Q: The target is an HPt domain-containing protein from a Rhodospirillaceae bacterium, with this sequence: MASEPGPAIDLDHLGIYTQGNRDLELELLTMFLPNAQGYVDAMAEQAEVVHDSEAWWMSAHSLKGVSLGVGAGQLAELAEAAELLRDGAAHRRQEQIAALRSALERVRRFVAELG

The starting binder is an antibody Fv: VH: QVQLVQSGAEVKKPGSSVKVSCKASGGSKFYNRISWVRQAPGQGLEWMGWIIINVGAANYAQKFQGRVIITADESSNTAYMELNSLKSEDTAVYYCAKHYSYWFDSDSDSDPGRFLIWGQGTMVTVSS VL: DIVLTQTPLSLPVSLGDQASISCRSSQSIDDFFGFNYLHWYLQKPGQSPKLLIYKASSRASGVPDRFSGSGSGTDFTLKISRVEAEDLGVYFCSQVSLDSPVTFGAGTKLELK

Predicted starting complex, target first:
């Protein structure tokens, strides 16, 4: 098997702010998940209706910011790639949404296992 | 392991164009970000722009907007940089550089970092 | 854009000397949320740059322990405890982040007196 990606959440990163407090980590991640899902869902809606890409960019940009904040490095990098699809082809946007959904599911499973 | 191999040296006349290729091997198909950086003889490094190969869209340094076109071919995992309206001042070594991503490019236990892995360089000489 | 200012631009040394190179950024380059994007590269004559130090202080694989990096915020330093002949060349600091253009310092040429 080729190399696996890094962890869904960088707990050393998040631990800087939580000082290792598991309850606080779970609280922050539980708040993060619905916000991240909302941005991905908004982007998925925009991908279907090939429009001016400002709404797409804003959702991707927001997802990048919240992902960086909680240490979701894979999501952050995929969101940055999504920003570049602001004026990209619809099929590329759809592929990016699939990648974002897969990465978000990894985070969701990580949080479930943490709790 | 990520490796970058660039096309060979080129000699060009003023006013013409050059297109340099950069084939990446290794790394994740989801995040192959390639920068183009040039270095004139005896000078420092000058960032020109980047592309994420599987995305196809590019971001350009302001100095090069209008003169440089960065493209990619996902099937061959290759990025391209085309510089138009060449002048003697464009004589330089042109590097491609992969943005390393711990999350996509390695199963190493190294700390996360966003450093560059460089190709071998392509000398472009512009002379009459 | 983040401007990186290196000093000195030329650093003449004798073999065995300690060497110190400074990189100052126009904006704070904090290790925010585990993303540290200040790096050091060595470029030997006729070669492409090679990673030496990443995340301000982490040595790349195969880099001898005579190289050390330090700093945070806007001030970063690369030190070589005992310069050897293979250390000669041009040292660049660089920042590579998600949200900004890649930028480089102007370079510091480490050369024999």
């Amino acid at each position: 098997m080729a190399s696996e990606p890094g962890p869904a959440i960088d707990l050393d990163h998040l631990g800087i702010y939580t000082q290792g407090n598991r309850d606080l980590e779970l609280e922050l991640l539980t708040m993060f998940l619905p916000n991240a899902q909302g941005y991905v869902d908004a982007m998925a809606e925009q991908a279907e209706v090939v429009h001016d890409s400002e709404a797409w960019w804003m959702s991707a940009h927001s997802l990048k910011g919240v992902s960086l904040g909680v240490g979701a490095g894979q999501l952050a990098e995929l969101a940055e790639a999504a920003e570049l699809l602001r004026d990209g082809a619809a099929h590329r946007r759809q592929e990016q949404i699939a990648a974002l959904r897969s990465a978000l599911e990894r985070v969701r499973r990580f949080v479930a296992e943490l709790g | 392991q990520v490796q970058l191999v660039q096309s060979g040296a080129e000699v060009k006349k003023p006013g013409s164009s050059v297109k340099v290729s950069c084939k990446a091997s290794g790394g994740s198909k989801f995040y192959n970000r390639i920068s183009w950086v040039r270095q004139a003889p005896g000078q420092g490094l000058e960032w020109m722009g980047w592309i994420i190969i599987n995305v196809g869209a590019a971001n350009y340094a302001q100095k090069f907007q209008g003169r440089v076109i960065i493209t990619a071919d996902e099937s061959s995992n290759t990025a391209y940089m085309e510089l138009n309206s060449l002048k003697s001042e464009d004589t330089a070594v042109y590097y491609c550089a992969k943005h390393y991503s711990y999350w996509f490019d390695s199963d190493s236990d190294s700390d996360p970092g966003r450093f560059l892995i460089w190709g071998q360089g392509t000398m472009v000489t512009v002379s009459s | 854009d983040i401007v990186l200012t290196q000093t000195p631009l030329s650093l003449p040394v004798s073999l065995g000397d300690q060497a110190s190179i400074s990189c100052r950024s126009s904006q704070s380059i904090d290790d925010f949320f585990g993303f540290n994007y200040l790096h050091w590269y060595l470029q030997k004559p006729g070669q492409s740059p090679k990673l030496l130090i990443y995340k301000a202080s982490s040595r790349a694989s195969g880099v001898p322990d005579r190289f050390s990096g330090s700093g945070s915020g806007t001030d970063f330093t690369l030190k070589i405890s005992r310069v050897e002949a293979e250390d000669l060349g041009v040292y660049f600091c660089s920042q590579v982040s998600l949200d900004s253009p890649v930028t480089f310092g102007a370079g510091t040429k480490l050369e024999l007196k």

Where do they meet?

A: Mainly along target helices, from Lys64 to Arg92, where acidic Glu77 and Glu80 lie beside nonpolar Leu78, Ala81 and Leu84. The target's N-terminal region also takes part. Numbering is sequential along each chain; antibody residues are marked heavy or light, and all others are the target's. Every structure and effect here is a model's prediction, unconfirmed by experiment.

Q: What happens with heavy Arg33→Asn, Phe104→Ile, Asp105→Asn and Arg114→Leu together?

A: The mutant is predicted to be strongly deleterious, with no reliable pose. Originally, heavy Arg33 forms a salt bridge with Glu80, heavy Arg114 with Glu77 and Glu80, and heavy Phe104 rests against Gln74, Glu77 and Leu78. Removing positive charge opposite an acidic patch plausibly hurts, but the edits cannot be judged separately.

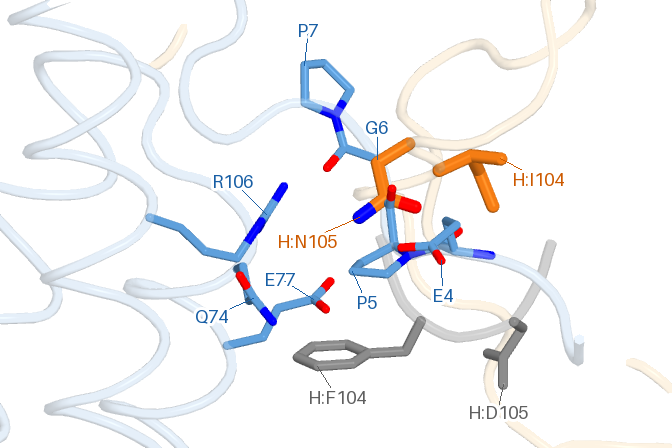
Heavy Phe104→Ile and Asp105→Asn are overlaid on the earlier pose near Gln74 and Glu77, with old side chains gray, new ones orange and target residues blue. The close-ups each come from a single predicted structure, whose polar contacts are dashed; the text follows the consensus of the predictions, so the two can differ.

Q: And light Asp99→Leu?

A: It is predicted to be neutral. A CDR-L3 salt bridge to Lys64 gives way to packing on Leu68, while light Leu98 loses its own Leu68 contact. The exchange appears even, and the start remains the running best.

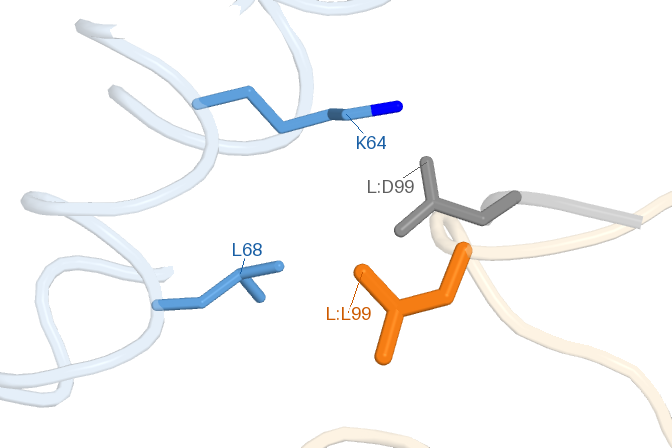
Light Asp99→Leu is shown with target Lys64 and Leu68.

Q: How about heavy Asn54→Arg, Tyr102→Asn and Ser106→Gly with light Leu98→Lys?

A: By the model, this mutant is far less likely to bind, and it cannot be placed confidently. Heavy Asn54 has a backbone hydrogen bond to Arg92, so arginine could bring like charges together. Heavy Tyr102 lies against Gly6 and Pro7, and light Leu98 against Leu68, Glu77 and Glu80; polar replacements may spoil that packing.

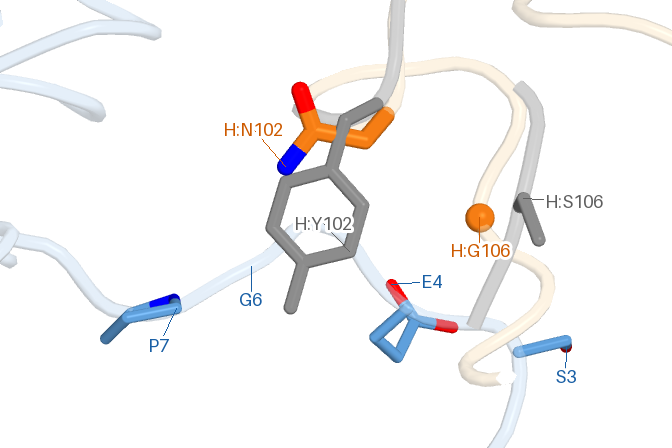
Heavy Tyr102→Asn and Ser106→Gly appear beside target Ser3, Glu4, Gly6 and Pro7.

Q: What does heavy Tyr31→Arg do?

A: It is predicted to be strongly deleterious. The CDR-H1 tyrosine packs on Glu77, and although arginine could pair with that acid, no dependable pose emerges.

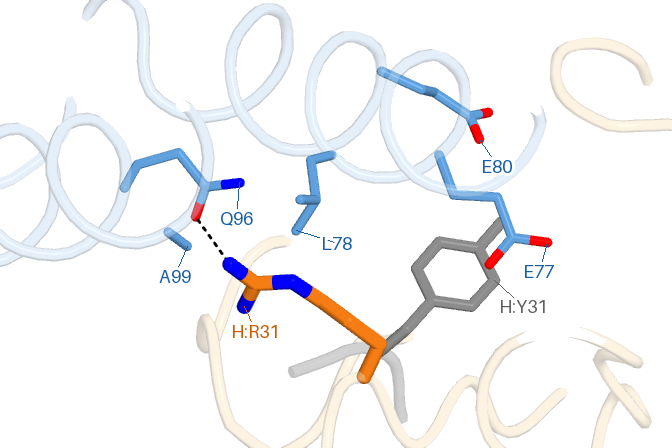
Heavy Tyr31→Arg is shown near target Glu77, Leu78 and Glu80.

Q: And heavy Tyr31→Lys?

A: This mutant is also much less likely to bind, by the model, and its placement is uncertain. Both results suggest that a flexible, charged side chain cannot replace the ring's flat surface against Glu77.

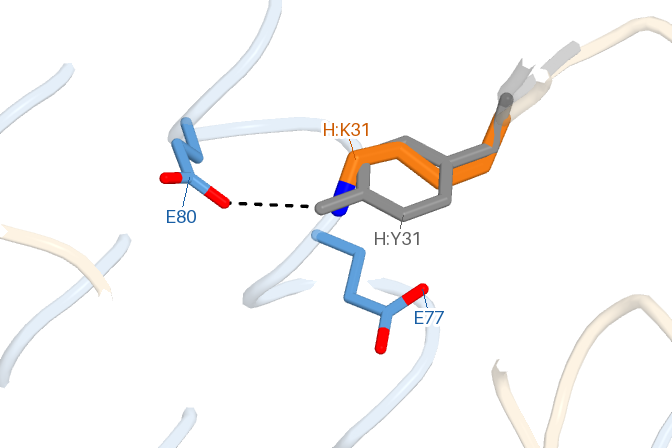
Heavy Tyr31→Lys is shown with target Glu77 and Glu80.

Q: What about heavy Phe104→Asp?

A: It is predicted to be strongly beneficial and becomes the running best. The phenylalanine's packing on Gln74, Glu77 and Leu78 disappears, and aspartate makes no stable target contact. However, the pose shifts: heavy Tyr102 leaves Pro7, settles against Gly73 and Gln74, and hydrogen-bonds to Gln74 through its backbone. The gain seems indirect, perhaps because losing the bulky ring lets CDR-H3 sit better.

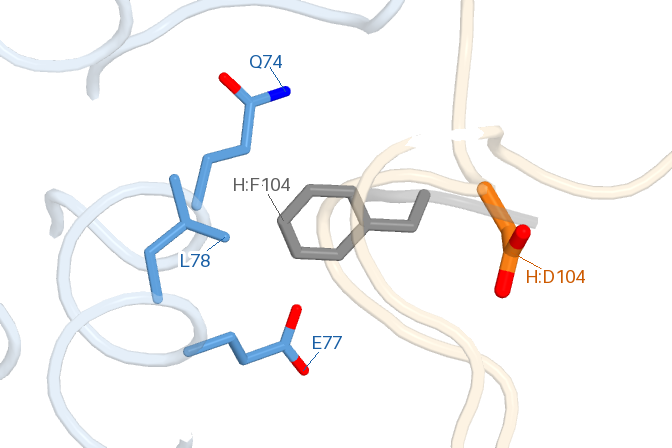
Heavy Phe104→Asp is shown with target Gln74, Glu77 and Leu78.

Q: How does heavy Trp103→Tyr fare?

A: The predicted effect is strongly deleterious. Tryptophan lies against Pro5, Gln74, Glu77, Leu78 and Ala103 and hydrogen-bonds to the Gln74 backbone. Tyrosine loses that bond and the reach to Ala103, and heavy Tyr102 loses its bond to Gln74. New backbone bonds form at Gly6 and Asp10, but the larger indole seems to fit better.

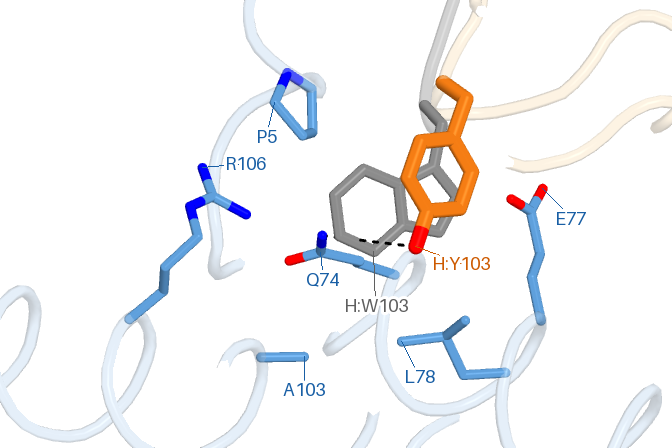
Heavy Trp103→Tyr is shown among target Pro5, Gln74, Leu78 and Ala103.

Q: What of heavy Arg33→His with Tyr102→Leu?

A: The model makes binding far less likely and finds no trustworthy pose. Histidine, shorter and mostly uncharged, is a poor candidate for the Glu80 salt bridge, and leucine lacks the ring that covers Gly73, Gln74 and Glu77. Either edit could be responsible.

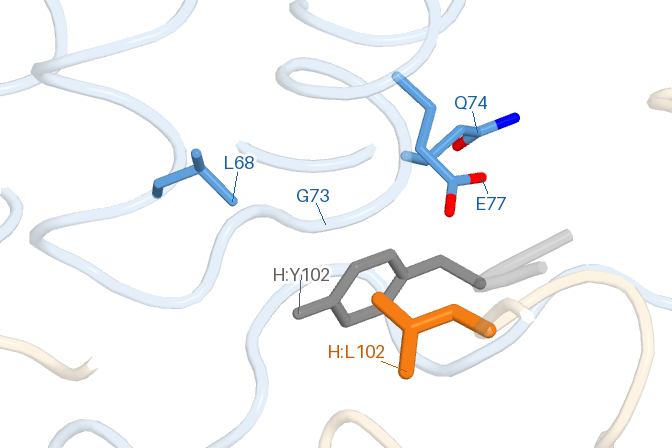
Heavy Tyr102→Leu appears near target Gly73, Gln74 and Glu77.

Q: And heavy Tyr102→Thr with Ser110→Arg?

A: The pair is predicted to be deleterious. Threonine keeps the backbone bonds to Gln74 and Glu77 and adds hydrogen bonds, but no longer packs on those residues. Arginine gives up serine's bond to Asp10 without finding a partner. The extra bonds apparently do not cover the losses.

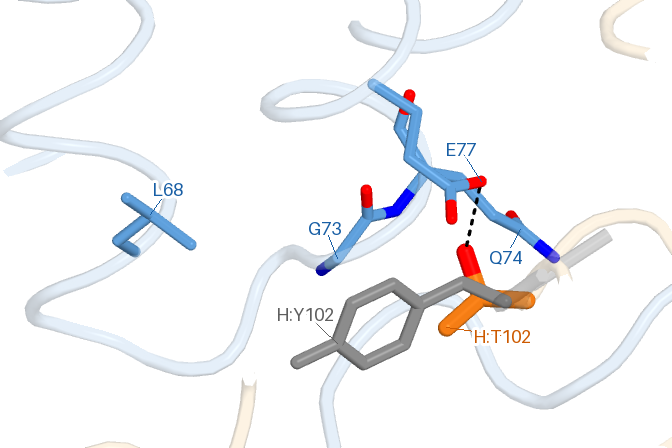
Heavy Tyr102→Thr appears near target Gly73, Gln74 and Glu77.

Q: What do heavy Phe30→Ile and Ile52→Val do?

A: They are predicted to be beneficial together, and both enter the running best. Heavy position 30 only grazes Leu78, before and after. In CDR-H2, valine keeps the Leu84 contact but releases Ala81, which heavy Tyr31 now touches. The smaller side chain may make room for that ring, though neither edit is isolated.

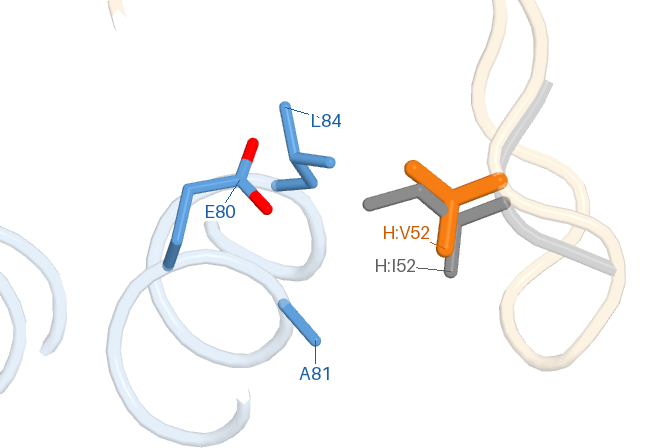
Heavy Ile52→Val is shown with target Glu80, Ala81 and Leu84.

Q: How about heavy His99→Ile with light Phe32→Gly?

A: This mutant is much less likely to bind, by the model. Heavy position 99 has no lasting target contact either way. Light position 32 trades packing on Tyr17 for a backbone hydrogen bond, and heavy Arg114 gains a salt bridge to Glu77. Lost aromatic packing or altered loop shape may matter; the contacts alone don't explain so large a drop.

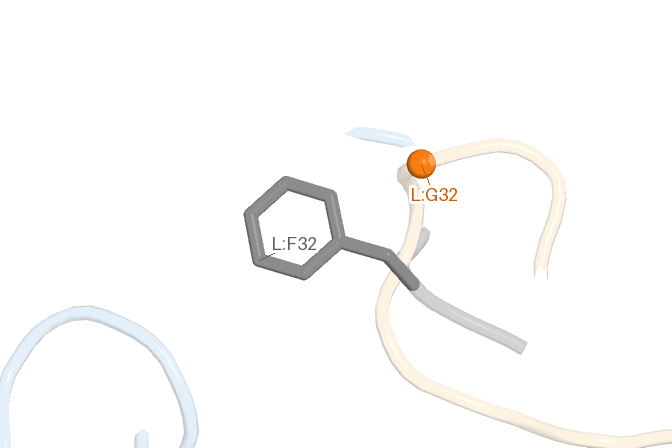
Light Phe32→Gly is shown with the old binder overlaid on the new pose and no target residue close enough to draw.

Q: And heavy Val52→Ala?

A: A deleterious effect is predicted. Alanine only brushes Ala81 and Leu84, the pose moves, and heavy Tyr31 loses its contacts with Glu77, Glu80 and Ala81, although heavy Arg33 and Trp50 gain others. Alanine is probably too small to hold this arrangement.

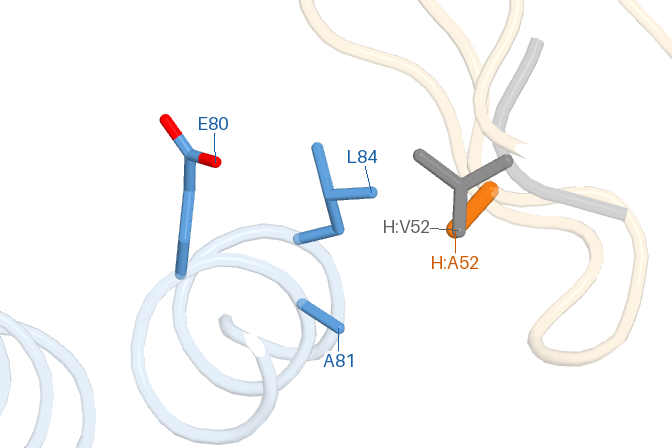
Heavy Val52→Ala is shown with target Glu80, Ala81 and Leu84.

Q: What about heavy Ile30→Tyr, Trp103→Leu, Asp111→Glu and Arg114→Leu?

A: The combination is predicted to be deleterious. Leucine at heavy 103 keeps Gln74 and Leu78 and gains a backbone bond to Glu77, but loses Pro5, Ala103 and the bond to Gln74. Heavy 111 merely moves its like-charge pairing from Asp10 to Asp12, while heavy 30 and 114 stay marginal. Losing tryptophan is a plausible cause, given the tyrosine result.

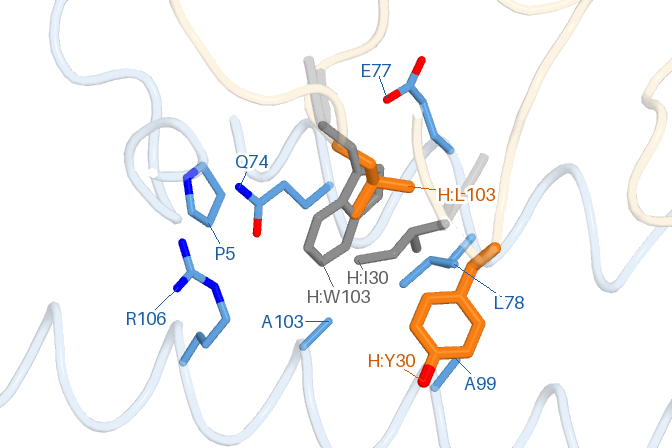
Heavy Trp103→Leu and Ile30→Tyr appear with target Pro5, Gln74, Leu78, Ala99 and Ala103.

Q: And heavy Arg33→Lys and Gly56→Glu with light Asp31→Glu and Asp99→Leu?

A: The model finds this mutant more likely to bind, and all four edits carry forward. Heavy Lys33 retains the Glu80 salt bridge and adds packing there. Heavy Glu56 forms a salt bridge with Arg92, where glycine had no steady contact. Light position 31 stays out of contact. Light Leu99 gives up the Lys64 salt bridge, while light Leu98 gains a backbone bond to Lys64 and packing on Ala76 and Glu77. The Arg92 pairing may help, but credit cannot be divided.

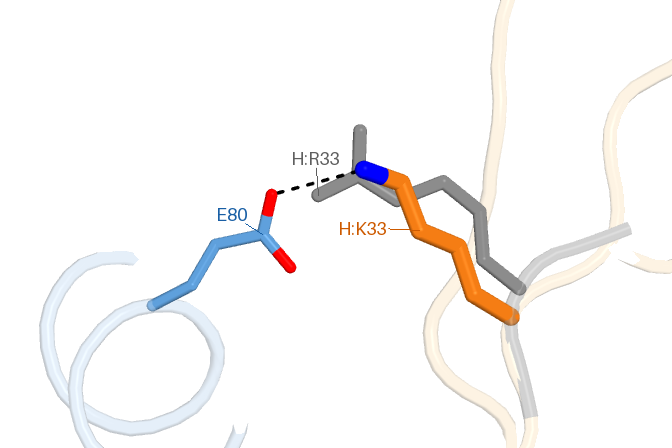
Heavy Arg33→Lys is shown with target Glu80.

Q: Which design is best overall?

A: That one, with a confidently modelled interface and a far better predicted chance of binding than the start: VH: QVQLVQSGAEVKKPGSSVKVSCKASGGSKIYNKISWVRQAPGQGLEWMGWIVINVEAANYAQKFQGRVIITADESSNTAYMELNSLKSEDTAVYYCAKHYSYWDDSDSDSDPGRFLIWGQGTMVTVSS VL: DIVLTQTPLSLPVSLGDQASISCRSSQSIDEFFGFNYLHWYLQKPGQSPKLLIYKASSRASGVPDRFSGSGSGTDFTLKISRVEAEDLGVYFCSQVSLLSPVTFGAGTKLELK

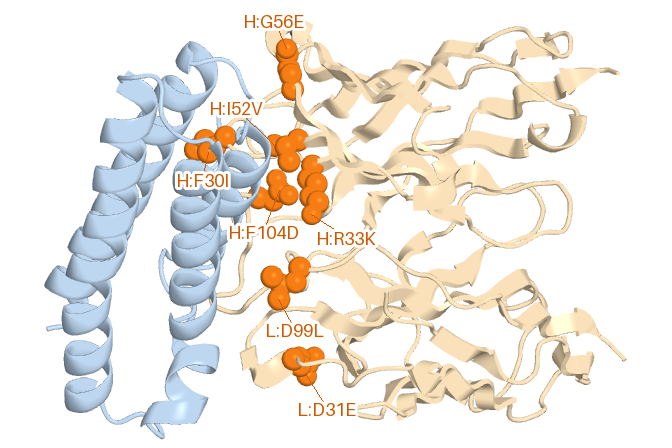
The whole final complex shows the target in pale blue, the binder in pale orange and the changed side chains as orange spheres.

Q: What does this target want from a binder?

A: The predictions favor tyrosine at heavy 31 against Glu77 and Ala81, tryptophan at heavy 103 reaching from Gln74 to Ala103, and aspartate over phenylalanine at heavy 104. Heavy 52 suits a medium nonpolar side chain against Leu84. With less certainty, since the evidence comes from combined edits, they favor tyrosine at heavy 102, a positive heavy 33 facing Glu80, an acidic heavy 56 facing Arg92, and nonpolar packing from light 32 and 98. The light 99 salt bridge looks dispensable. They argue against lysine or arginine at heavy 31, alanine at heavy 52 and smaller side chains at heavy 103.